Researcher: The binder covers a mostly helical surface on the TIR domain of mouse Toll-like receptor 12, where charged and nonpolar side chains lie side by side.

The target is: FLFDVFVSHCRQDQGWVIEELLPALEGFLPAGLGLRLCLPERDFEPGKDVVDNVVDSMLSSRTTLCVLSGQALCNPRCRLELRLATSLLLAAPSPPVLLLVFLEPISRHQLPGYHRLARLLRRGDYCLWPEEEERKSGFWTWLRSRL

The starting design, a 94-residue minibinder, is: DSASHYLLVLLRIIELDIEDLALFSAGMTDEELDIGVADVEQGLRHFGRYARKADPEIAREAKRRLRRSIDRLARANPKARAAAERIARELRKA

The two are predicted to dock like this:
Amino acid sequence: FLFDVFVSHCRQDQGWVIEELLPALEGFLPAGLGLRLCLPERDFEPGKDVVDNVVDSMLSSRTTLCVLSGQALCNPRCRLELRLATSLLLAAPSPPVLLLVFLEPISRHQLPGYHRLARLLRRGDYCLWPEEEERKSGFWTWLRSRL
Amino acid sequence: DSASHYLLVLLRIIELDIEDLALFSAGMTDEELDIGVADVEQGLRHFGRYARKADPEIAREAKRRLRRSIDRLARANPKARAAAERIARELRKA
Repeated sequence: FLFDVFVSHCRQDQGWVIEELLPALEGFLPAGLGLRLCLPERDFEPGKDVVDNVVDSMLSSRTTLCVLSGQALCNPRCRLELRLATSLLLAAPSPPVLLLVFLEPISRHQLPGYHRLARLLRRGDYCLWPEEEERKSGFWTWLRSRL
Repeated sequence: DSASHYLLVLLRIIELDIEDLALFSAGMTDEELDIGVADVEQGLRHFGRYARKADPEIAREAKRRLRRSIDRLARANPKARAAAERIARELRKA
């Protein structure tokens, strides 16, 4: 794989990705030994169709990490990206790992493809970003163990 | 070619979205159903762009598969029939 993790996220959640996720995953290890992240804002080709970029990034990555918030899921572009992720991963005989991070509690009717995700959610391949500072280290321990 | 590859990816997404509507629409609120249909319509707009660039044989077969999926949806329940009519209209534009 060209990347260890493709980070699918919407523009509304970019601040969290850059300020919290990126330092925790790329800054955790020395350069050249850390995880290779694929980020839309850094690694997508300008002028290339979003479907092309998303499909190519998922297929070039060992793991797809979907970062989700309630307001972002009202955005049709963001909903399309999640539908692409879930459909590609469910179609493969040996699917890449799909992980979900919820930045806030999400009701099931907000998730496109929820019924396709139900099996993955029962396995615990998701985690909620905690509000309490003291619980955040547990979130990072969980996330790193799955990557 | 690349357009045919992405067309088949979109075909798979749309088939799965339609299958979800067929299986679960009877229990959906009107808002949930409308969002689900809008998702399919969005996918079909992307599908249309790739279908015009893809290998013509692949595009024709992909459209035939979508018509079969829409027909299955129409037979699932009364809400699904209305959804299938909206989706069929969008496919005709593709």

Modeller: All structures and binding effects here come from computation, not measurement. Mutations are always in the binder, and each variant is built on and compared with the incumbent, the best design so far.

Researcher: True or false: D17W/F24Q would favor binding.

Modeller: False; predicted binding is far weaker. On helix 1, D17 forms salt bridges with target R83 and R116. Tryptophan trades these for packing against L80, R83 and L84 and a hydrogen bond to S87, while Q24 still touches target H115. Lost charge pairing is a plausible cause, though the mutations aren't separated.

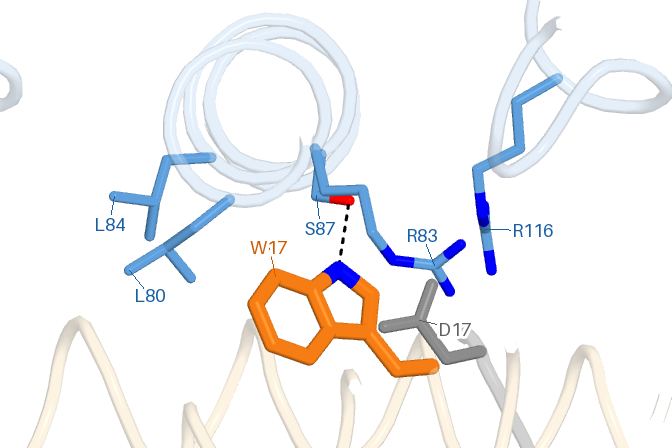
D17W near target R83, L84 and R116, with the old side chain gray, the new one orange and target residues blue. Throughout, dashed lines are the polar contacts of just the one model drawn; only those that persist from model to model count as bonds in the text.

Researcher: Weaker or stronger with Y6E?

Modeller: Weaker, as modelled. Y6, on helix 1, lies against target D52, V55 and D56 and hydrogen-bonds to D56. Glutamate still touches V55 but brings negative charge close to those aspartates, which probably repel it.

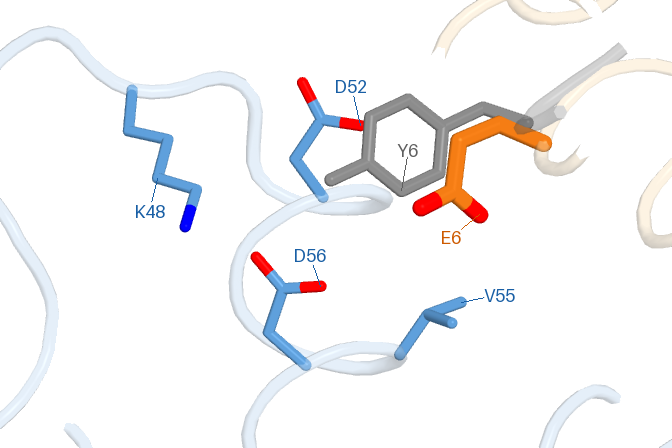
Y6E beside target D52, V55 and D56.

Researcher: What would you anticipate from L10I/L16E/D39Q?

Modeller: A large predicted decline. In the incumbent, L10 touches target V51, L16 meets target S87 and R116, and D39 on helix 2 pairs with target R79 and R83. The variant has no reliable placement, so its contacts can't tell us which mutation hurts.

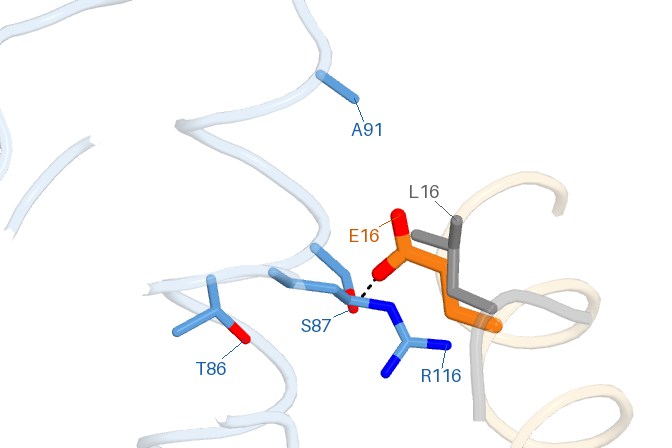
L16E with target S87 and R116.

Researcher: True or false: F24A/I35L would favor binding.

Modeller: True in the prediction, and it becomes the incumbent. On helix 2, I35 only grazes target R79, whereas leucine rests against it. Alanine gives up most of F24's contact with target H115. Leucine's shape may suit the arginine's long side chain, but neither mutation can be credited alone.

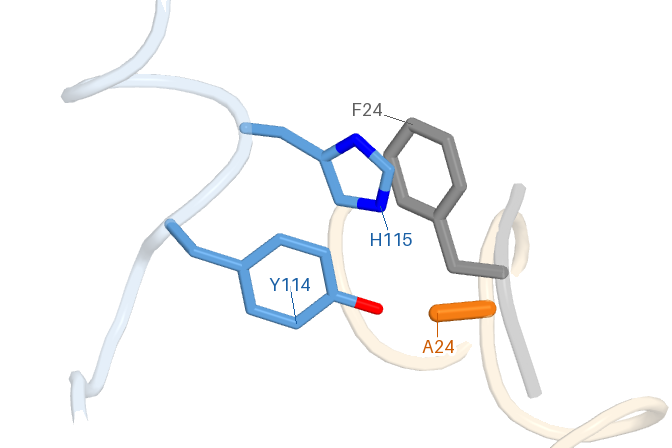
F24A beside target Y114 and H115.

Researcher: Is the binder weaker or stronger with Y6N?

Modeller: It is predicted to be weaker. Asparagine hydrogen-bonds to target D52 but loses the ring's packing and the bond to D56, and binder V9 loses contact with target V55. Even without a negative charge, a small polar residue seems a poor substitute.

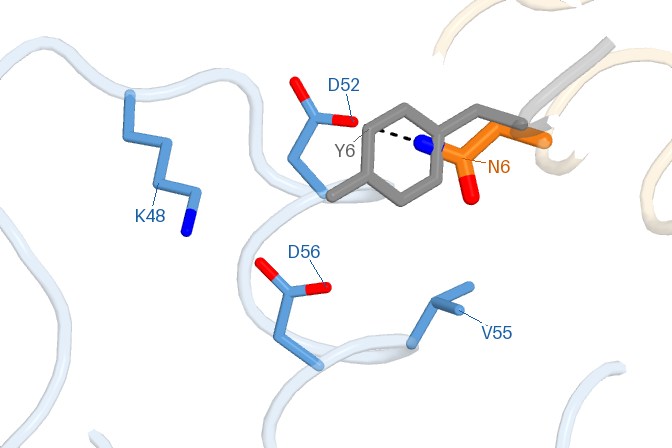
Y6N with target D52, V55 and D56.

Researcher: What would you expect from V40P?

Modeller: A steep decline in computed binding. V40 only brushes target R83, yet the variant can't be placed with confidence. Proline lacks the backbone hydrogen that a helix uses for bonding, so it probably distorts helix 2 next to D39.

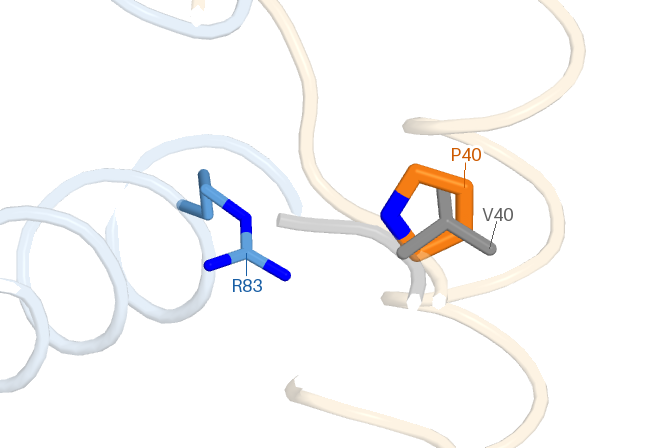
V40P near target R83, with the variant laid onto the earlier design's pose.

Researcher: True or false: Y6F/Q42M would improve on the incumbent.

Modeller: False; it is predicted to bind far worse. Phenylalanine stays against target D52 and V55 but has no hydroxyl for D56. On helix 2, Q42 hydrogen-bonds to target R83 and the backbone of P76, whereas methionine scarcely reaches P76. Either loss of polar contact could matter.

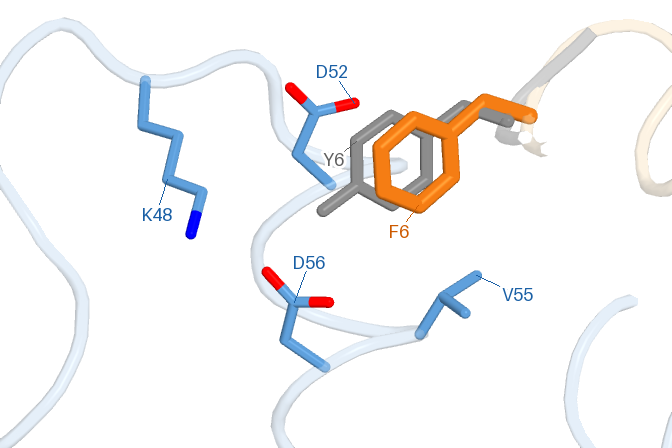
Y6F beside target D52, V55 and D56.

Researcher: Weaker or stronger with D1S?

Modeller: Stronger, by prediction, so it is carried forward. Neither residue at this terminal loop position touches the target steadily, and binder D20 loses its packing against target H115. The contacts don't explain the gain.

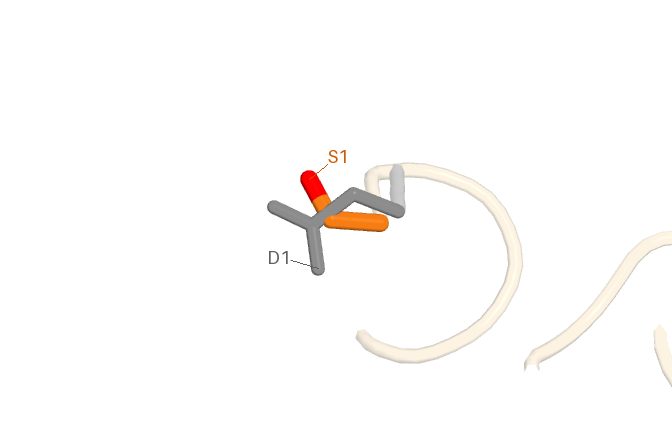
D1S, with no target residue close enough to draw.

Researcher: What outcome would you anticipate for L16S?

Modeller: Essentially no predicted change, so the incumbent stays. Leucine on helix 1 lies against target S87 and R116, while serine keeps only R116. Leucine's nonpolar bulk apparently adds little here.

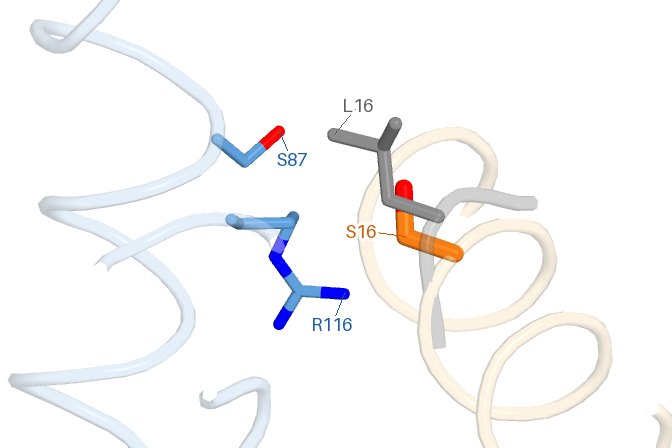
L16S near target S87 and R116.

Researcher: True or false: V9I would favor binding.

Modeller: False; modelled binding is about the same, and valine stays. On helix 1, V9 touches target V55. Isoleucine also reaches L88, but the extra nonpolar contact brings no evident benefit.

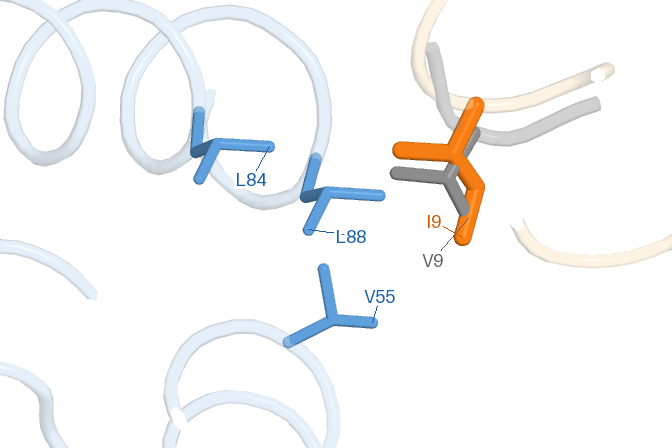
V9I among target V55, L84 and L88.

Researcher: Weaker or stronger with D20Q/D39E/V40Y?

Modeller: Much weaker in the prediction, with no trustworthy bound arrangement. The mutations neutralize D20, which pairs with target R116, lengthen the acid facing target R79 and R83, and put a large ring where V40 skims R83. Lost charge or crowding could be responsible, but the cause is unresolved.

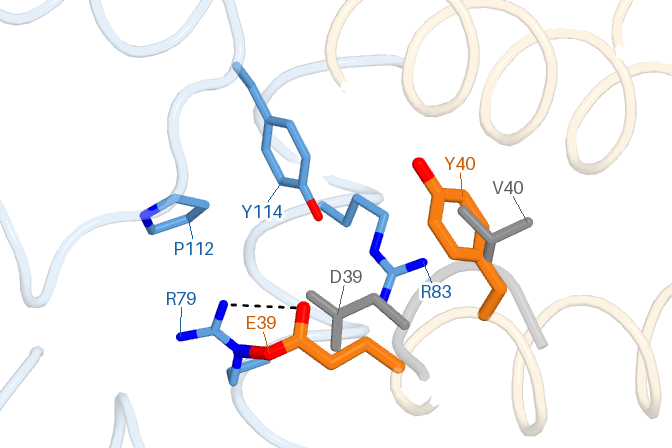
D39E/V40Y with target R79, R83, P112 and Y114.

Researcher: What would you expect from I13V/L16H/D39E?

Modeller: A predicted improvement, making a new incumbent. On helix 1, V13 keeps isoleucine's contacts with target R83 and L84, and H16 keeps leucine's packing while adding a hydrogen bond to target S87. E39 retains the salt bridge to target R79 but loses that to R83. Binder L35's packing and Q42's bond to target P76 also go. Histidine's new bond may help, though it isn't isolated.

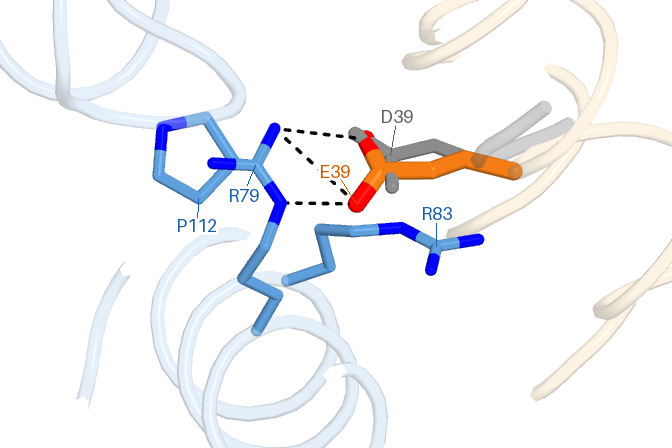
D39E beside target R79, R83 and P112.

Researcher: True or false: D17N would favor binding.

Modeller: False; it is expected to disfavor binding. Asparagine hydrogen-bonds to target R83 but forfeits the salt bridges to R83 and R116, and binder H16 loses target S87. Binder E19 and D20 gain salt bridges to those arginines, apparently without making up the loss. Since asparagine is close to aspartate in size, the charge probably matters.

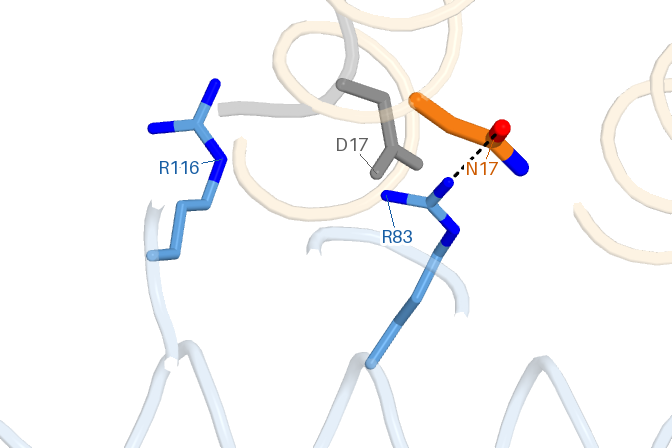
D17N with target R83 and R116.

Researcher: Weaker or stronger with V9Y?

Modeller: Far weaker, as computed. Tyrosine keeps valine's contacts with target V55 and L88 and adds L59, so the contacts alone don't account for it. Given that isoleucine is tolerated, a large ring with a polar tip may fit this nonpolar patch badly.

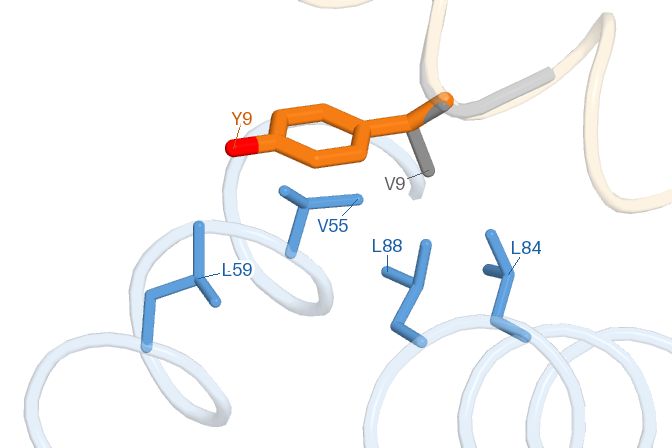
V9Y among target V55, L59, L84 and L88.

Researcher: What would you anticipate from R49H?

Modeller: Essentially no change in predicted binding, so arginine stays. On helix 2, its salt bridge to target D49 becomes a hydrogen bond from histidine. Binder Y50 loses its bond to D49, while Q42 regains its bond to target P76. This salt bridge appears replaceable.

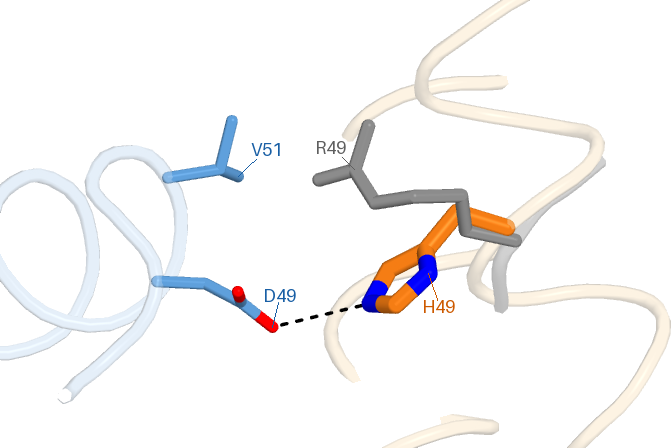
R49H near target D49 and V51.

Researcher: True or false: E39D would favor binding.

Modeller: True, as modelled, and it becomes the incumbent. Aspartate again pairs with target R83 as well as R79, and binder L35 settles back against R79. Binder D17 gains packing against R83, and H16 a backbone hydrogen bond to target R116. The shorter acid seems to fit better, suggesting that the earlier gain comes from I13V, L16H or both, despite D39E.

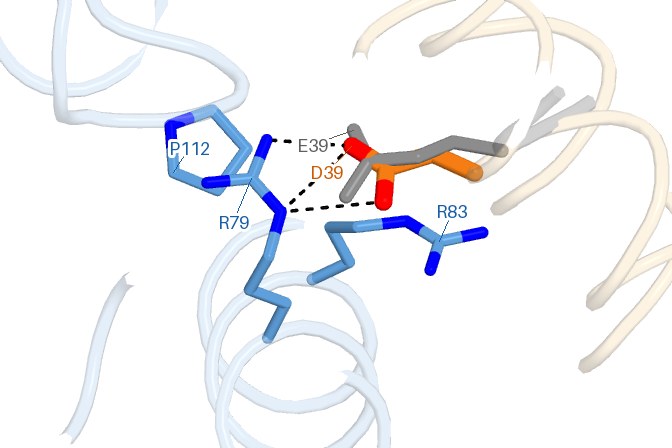
E39D with target R79, R83 and P112.

Researcher: Which design is best overall?

Modeller: The one carrying D1S/I13V/L16H/F24A/I35L. It is predicted to bind far better than the start, with a confidently modelled interface.

Its sequence is: SSASHYLLVLLRVIEHDIEDLALASAGMTDEELDLGVADVEQGLRHFGRYARKADPEIAREAKRRLRRSIDRLARANPKARAAAERIARELRKA

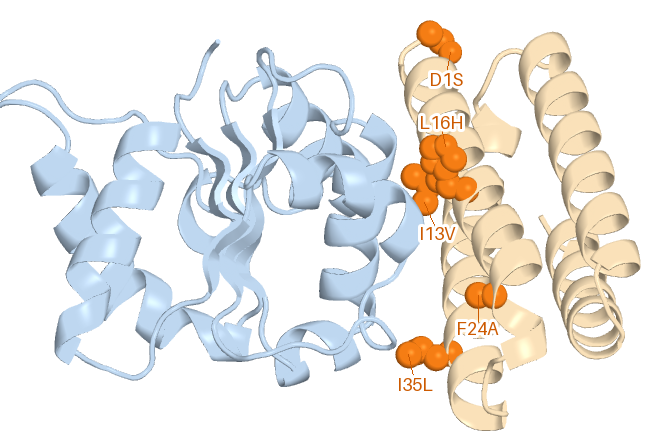
The final complex, with the target pale blue, the binder pale orange and side chains that differ from the start as orange spheres.

Researcher: What does this target want from a binder?

Modeller: The predictions favor acids facing target R79, R83 and R116, especially aspartate at binder positions 17 and 39. D20 joins them, though it is never changed alone. Against target D52, V55 and D56, they favor tyrosine at position 6, which supplies both packing and a hydrogen bond. Position 9 suits a modest nonpolar side chain, valine or isoleucine.

The favored design also has V13, H16, A24 and L35, supported only in combination, and S1, whose benefit is unexplained. On helix 2, Q42 and Y50 supply hydrogen bonds and H46 adds packing, while position 49 accepts arginine or histidine.

The predictions argue against neutralizing position 17, an acid or small amide at 6, tyrosine at 9, and proline at 40 within helix 2.